Mutations in a minibinder directed at a mung bean lipid-transfer protein

A helical surface rich in glycine and alanine offers a binder few side chains to grip, and the polar groups around it need new hydrogen-bond partners when they lose contact with water. The site on non-specific lipid-transfer protein 1 from Vigna radiata var. radiata posed this problem, mixing small residues with glutamines and a few aliphatic and basic side chains. None of the binders was made or assayed; all structures and binding effects were computed.

Target sequence: MTCGQVQGNLAQCIGFLQKGGVVPPSCCTGVKNILNSSRTTADRRAVCSCLKAAAGAVRGINPNNAEALPGKCGVNIPYKISTSTNCNSIN

Starting binder, 88 residues: SYEERVRKLEKELMKKLKKVMKMIKEGKSEKEIKKELEKALSELEKKVEGDEELKELYNKLAFYIKGQEPGEILKPEFLKKLKKIINQ

Structure prediction before any mutation:
Amino acid sequence: MTCGQVQGNLAQCIGFLQKGGVVPPSCCTGVKNILNSSRTTADRRAVCSCLKAAAGAVRGINPNNAEALPGKCGVNIPYKISTSTNCNSIN
Amino acid sequence: SYEERVRKLEKELMKKLKKVMKMIKEGKSEKEIKKELEKALSELEKKVEGDEELKELYNKLAFYIKGQEPGEILKPEFLKKLKKIINQ
Repeated sequence: MTCGQVQGNLAQCIGFLQKGGVVPPSCCTGVKNILNSSRTTADRRAVCSCLKAAAGAVRGINPNNAEALPGKCGVNIPYKISTSTNCNSIN
Repeated sequence: SYEERVRKLEKELMKKLKKVMKMIKEGKSEKEIKKELEKALSELEKKVEGDEELKELYNKLAFYIKGQEPGEILKPEFLKKLKKIINQ
């Protein structure tokens, strides 16, 4: 999965990531697509790197909302999604 | 109206993207293309200042656009996704 595909799947999440509130169904679909395409440790580390780079490209992402998003979409992610995550520590 | 402001933003975005696409076709370096794209998005950000509804749409578009490799920008899938984001 490319960084372009990651960001395409998360574009509808930006409103929640910035402001909180209701997570749109299209956002959760994108989160699930990323999870389903991240089967290996290498896949998950690549996605992590894409997210860290992308978070720097858009202002106003609330780190707490980013951390809460997987749970609000009903998915289990074995690591914290934040700009401070060490992508190399992800298994 | 909100719809009119969205159409103006889309028109300006497409104008700037056409310049970026031309640079890609001309074989400009990836660094030059990224710099022009960041400049274009910064200019659009200023146009939505003070308009919270349009700023949210801008942020979705900027997030998607910044993740694309230059070759992806030339593909029809890129424009199709942009329009999908705009119409949601």

Each step mutated the template, meaning the best design so far, and was compared with it. Only a predicted improvement replaced the template. Target residues are labelled as such, and all others belong to the binder.

Step 1 combined Y64->I and G67->I in the binder's helix 3 with K84->E in helix 4. The original contacts were unknown, because the starting design could not be placed reliably on the target. The mutations were predicted to impair binding. Placement remained uncertain, leaving no structural explanation.

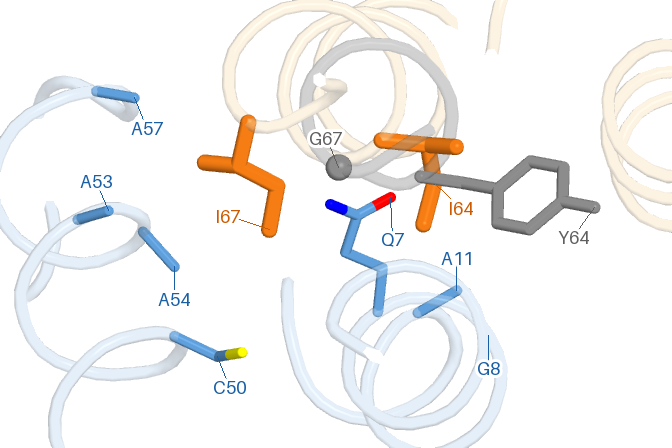
G67->I and Y64->I, with old side chains in gray, new ones in orange, and target Q7, G8, A11, C50, A53, A54 and A57 in blue. Only one of the repeated predictions is pictured each time, with dashes for its possible hydrogen bonds; the discussion ignores those that don't recur across predictions.

Step 2 paired Y64->L with K81->E in helix 4, again with no known original contacts. The pair was predicted to impair binding, and no dependable complex emerged to show why.

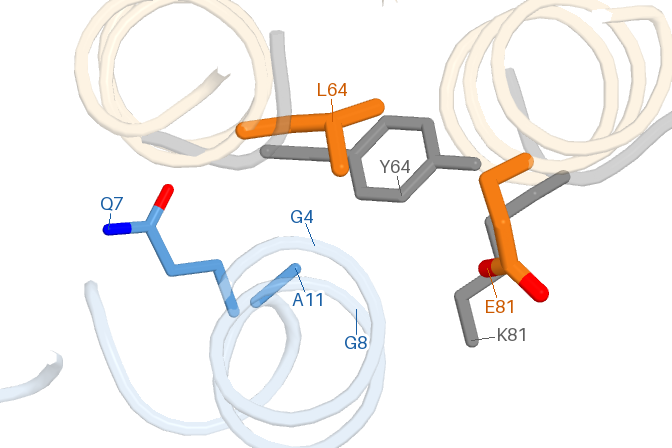
Y64->L and K81->E with target G4, Q7, G8 and A11.

Step 3 introduced Q68->F and K75->S in the loop between helices 3 and 4, whose contacts were likewise undefined. These mutations were predicted to improve binding, and both entered the template. The binder now took a defined position, with F68 resting on target G4 and S75 making no lasting contact. A flat ring can lie against the backbone that glycine leaves exposed, but neither mutation was examined alone.

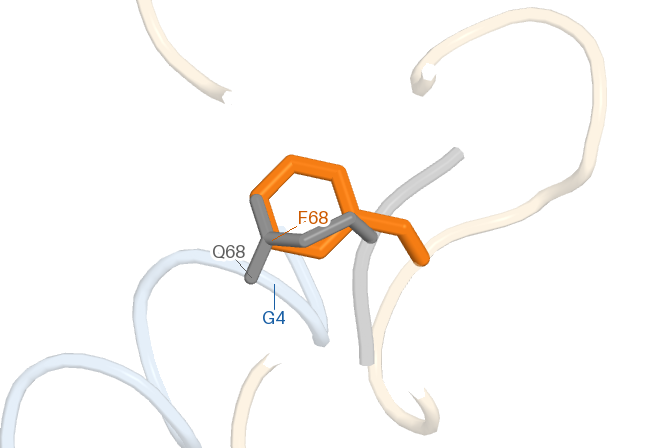
Q68->F with target G4.

Step 4 reversed both, through F68->Q and S75->K, and added K80->E in helix 4. Of the old residues, only F68 had a steady partner, target G4. Predicted binding was essentially unchanged, so the template was kept. Q68 lay against target G4 and hydrogen-bonded to its backbone. Elsewhere, E45 gained a salt bridge to target R59, E56 and N59 packed against target G15 and Q18, respectively, and K60 stopped packing against target Q12. The ring therefore seemed dispensable in this background.

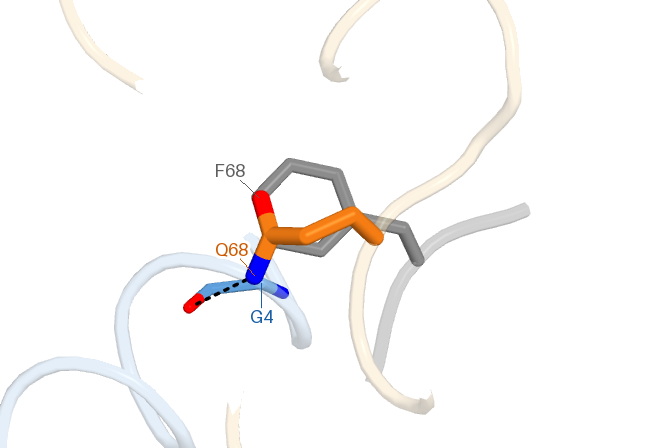
F68->Q with target G4.

Step 5 made the single mutation K81->N, replacing a lysine that lay against target G8. It was predicted to impair binding, and the binder's position became uncertain. Short, polar asparagine may have lacked the nonpolar surface needed to cover the glycine.

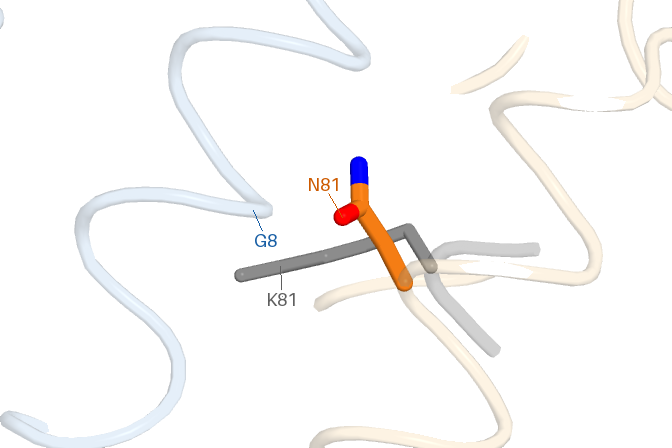
K81->N with target G8.

Step 6 altered helix 3 with K60->M, F63->V and G67->Q. K60 had touched target A11 and Q12, hydrogen-bonding to the latter. F63 had nestled among target Q7, L10, A11, I14, A54 and V58, with a backbone hydrogen bond to target Q7, while G67 had shared a main-chain hydrogen bond with target G4. Together the mutations were predicted to impair binding severely, and no reliable complex remained. Valine was probably too small to replace the ring, and glutamine may have crowded the close approach of the backbones, although the effects could not be separated.

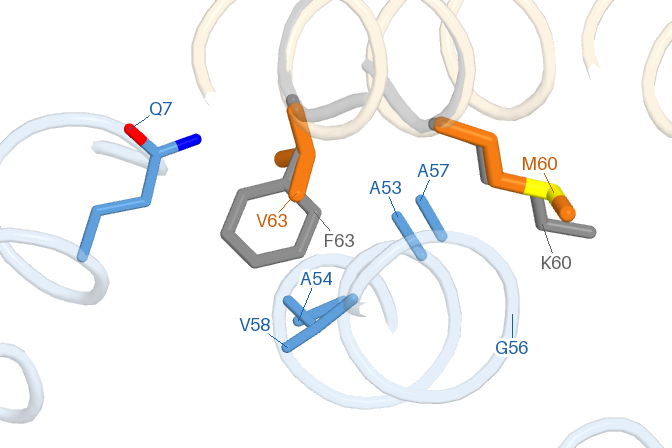
F63->V and K60->M, with the old binder overlaid on the new pose, beside target Q7, A53, A54, G56, A57 and V58.

In step 7, K60->I alone replaced the lysine beside target A11 and Q12. This was predicted to impair binding and left the interface unresolved. The position may favor a flexible chain with a charged tip, a combination that neither isoleucine nor methionine supplies.

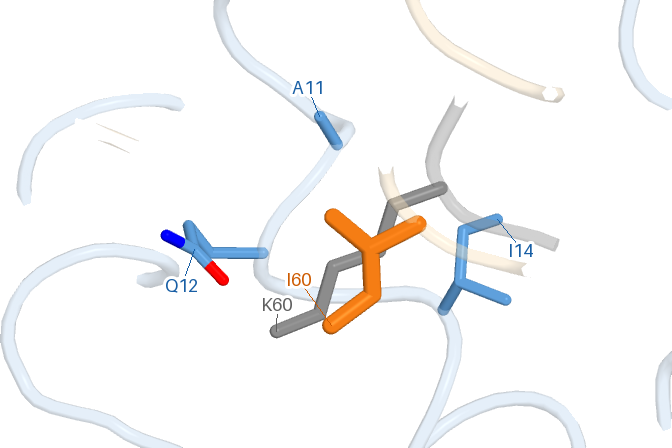
K60->I with target A11, Q12 and I14.

Step 8 joined F68->Y, at the ring covering target G4, to E77->H, at a helix 4 glutamate hydrogen-bonded to target Q5. The combination was predicted to impair binding, and new contacts could not be assigned. Histidine may have matched the glutamine's amide less well than a carboxylate did, or the tyrosine hydroxyl may have fitted poorly.

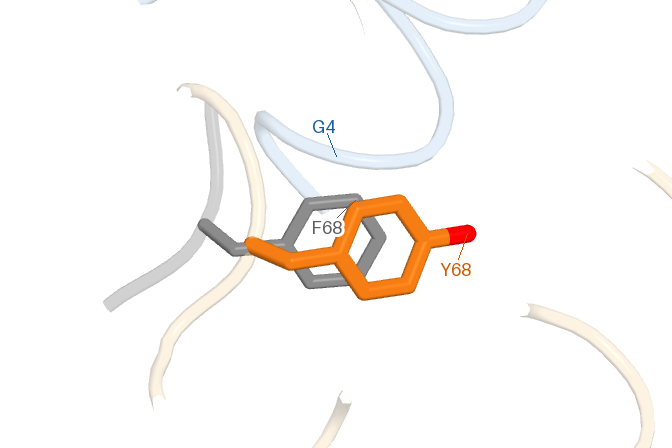
F68->Y with target G4.

Step 9 comprised N59->L and F63->D. N59 had hydrogen-bonded to target Q18, and F63 had covered the patch around target L10, I14 and V58. The pair was predicted to impair binding greatly, leaving no trustworthy placement. Burying a carboxylate among aliphatic groups is costly, and a leucine side chain cannot form hydrogen bonds, so either mutation could have contributed.

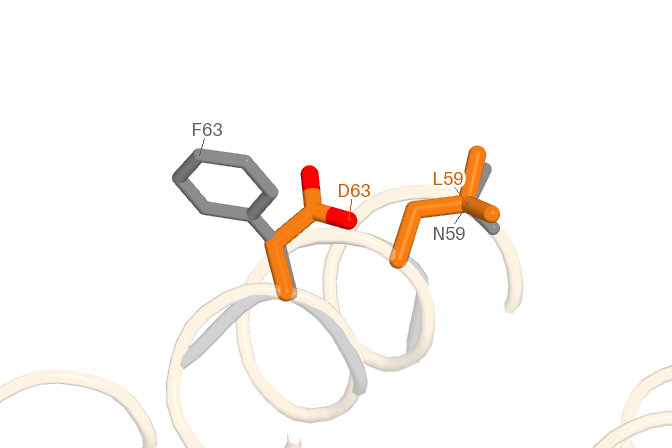
F63->D and N59->L, with the old binder overlaid on the new pose and no target residue within drawing range.

Step 10 combined F68->Q, beside target G4, with Q88->A, at the terminal residue that had hydrogen-bonded to target Q12. The predicted effect on binding was negligible, and neither mutation was retained. Q68 again touched target G4 and bonded to its backbone, while A88 only grazed target Q12. E72 and K81 gained hydrogen bonds to target T2 and the backbone of target G8, respectively. N59 gained packing against target Q18, and K60 lost its packing against target Q12. Gains and losses may have balanced.

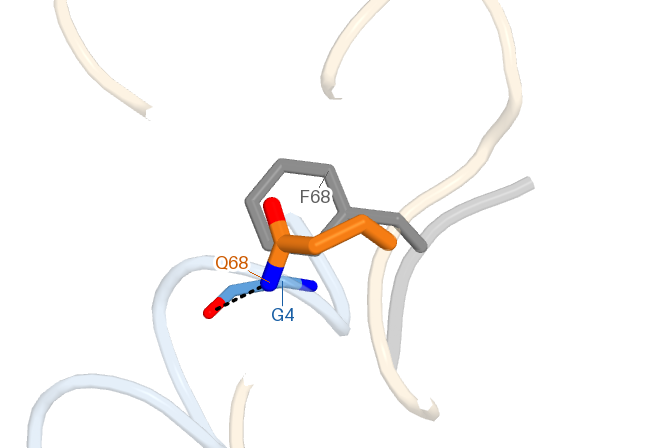
F68->Q beside target G4.

Step 11 introduced Y64->F, K66->L and F68->Q. Y64 had rested on target G8 and F68 on target G4, while K66 had lain against target A57 and hydrogen-bonded to its backbone. The set was predicted to impair binding, and the complex became ill defined. Since Q68 had been tolerated twice, the likelier cause was removal of the lysine's amino group or the tyrosine's hydroxyl.

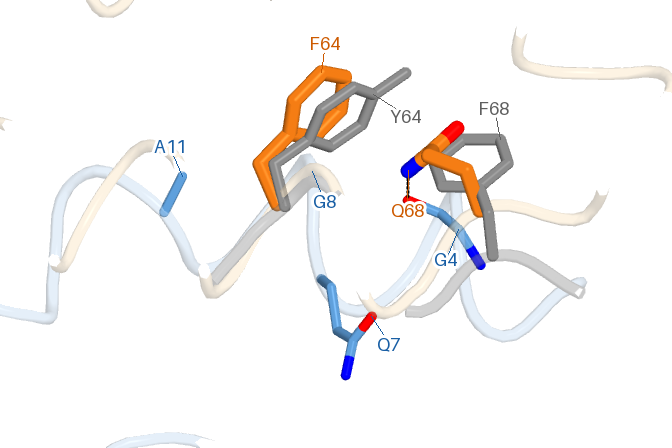
Y64->F and F68->Q with target G4, Q7, G8 and A11.

Step 12, Q88->L, replaced the terminal hydrogen-bond partner of target Q12. Leucine was predicted to impair binding and gave no reliable placement. Alanine had been tolerated there alongside F68->Q, so added hydrophobic bulk seemed a likelier cause than the missing bond.

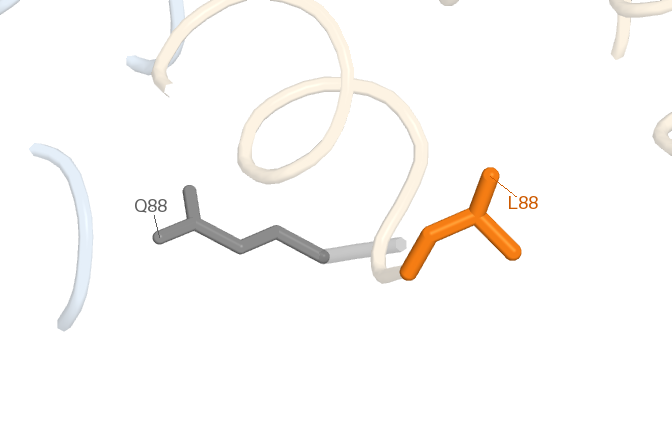
Q88->L, with the old binder overlaid on the new pose and no target residue within drawing range.

Step 13 brought together N59->D, Y64->L and L79->F. N59 had bonded to target Q18 and Y64 had covered target G8, whereas L79 in helix 4 had no steady target partner. The trio was predicted to improve binding greatly, and all three entered the template. D59 kept the bond to target Q18 and also touched target V58, L64 merely brushed target G8, and F79 made no lasting target contact. E56 now met target G15, and K60 left target Q12 and packed against target I14. Aspartate may have been a stronger hydrogen-bond acceptor, the smaller leucine may have let helix 3 settle differently, and F79 may have acted within the binder. None could be credited alone, and Y64->L had also been part of the unfavorable pair in step 2.

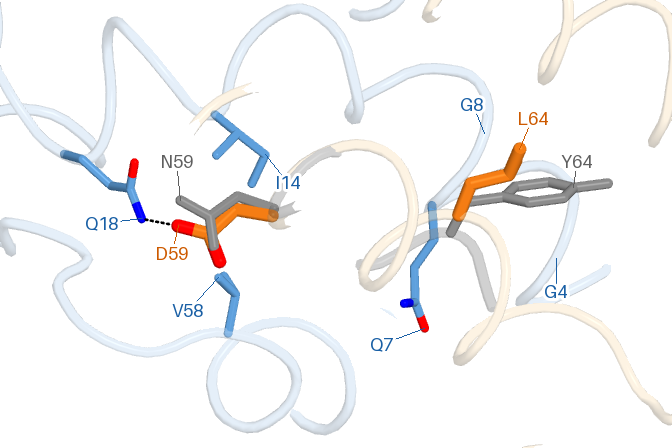
N59->D and Y64->L with target G4, Q7, G8, I14, Q18 and V58.

Step 14 made L64->H, E72->H and I85->L. L64 had lightly touched target G8, loop residue E72 had skimmed target T2 and G4, and I85 in helix 4 had packed against target A11. These mutations were predicted to impair binding sharply, and the binder lost its defined position. A polar ring at 64 or altered branching at 85 may have disturbed the fit, though an effect of H72 could not be excluded.

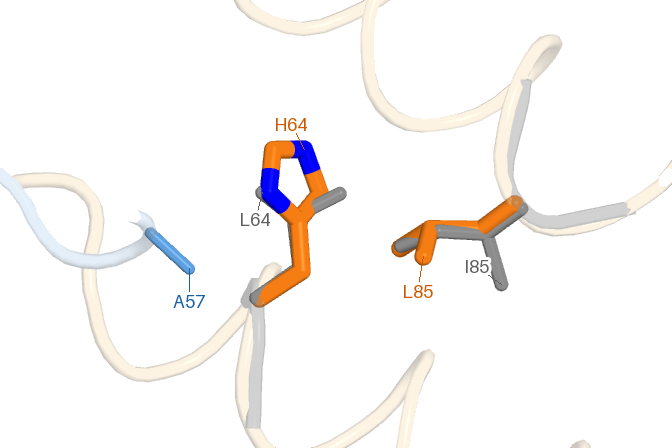
I85->L and L64->H, with the old binder overlaid on the new pose, beside target A57.

Step 15 applied K81->T to the lysine lying against target G8. The mutation was predicted to improve binding and was retained. T81 packed against the same glycine. Its methyl group may have supplied nonpolar surface that asparagine lacked, but the contacts did not explain its advantage over lysine.

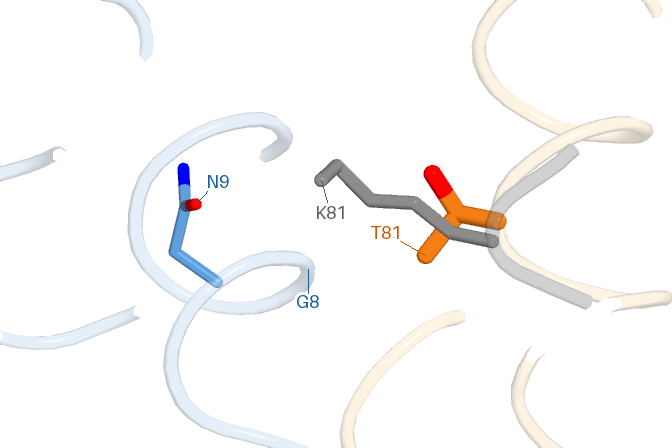
K81->T with target G8 and N9.

The best design carried N59->D, Y64->L, Q68->F, K75->S, L79->F and K81->T. Together these were predicted to improve binding greatly over the start, with a confidently modelled interface.

Final sequence: SYEERVRKLEKELMKKLKKVMKMIKEGKSEKEIKKELEKALSELEKKVEGDEELKELYDKLAFLIKGFEPGEILSPEFFKTLKKIINQ

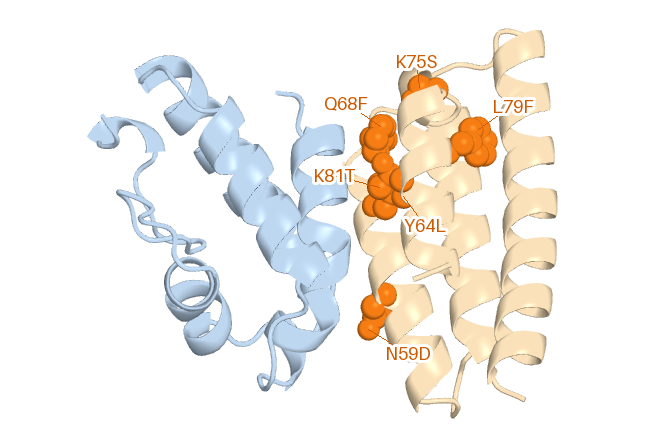
The final complex, with the target in pale blue, the binder in pale orange and side chains that differ from the start as orange spheres.

Overall, the predictions favored an interface centred on a large aromatic side chain, F63, against target Q7, L10, A11, I14, A54, A57 and V58, with glycine at 67 meeting the backbone of target G4. Compact side chains, T81 and I85, suited target G8 and A11, while either phenylalanine or glutamine at 68 could cover target G4. Around this centre, the favored design placed acidic E45, E56, D59 and E77 opposite target R59, K19, Q18 and Q5, respectively, and kept K60 against target I14 and K66 at the backbone of target A57. Single mutations argued against isoleucine at 60, asparagine at 81 and leucine at 88. Combined mutations suggested, less directly, avoiding a small or charged residue at 63, bulk at 67, and the loss of hydrogen-bonding side chains at 59 and 66.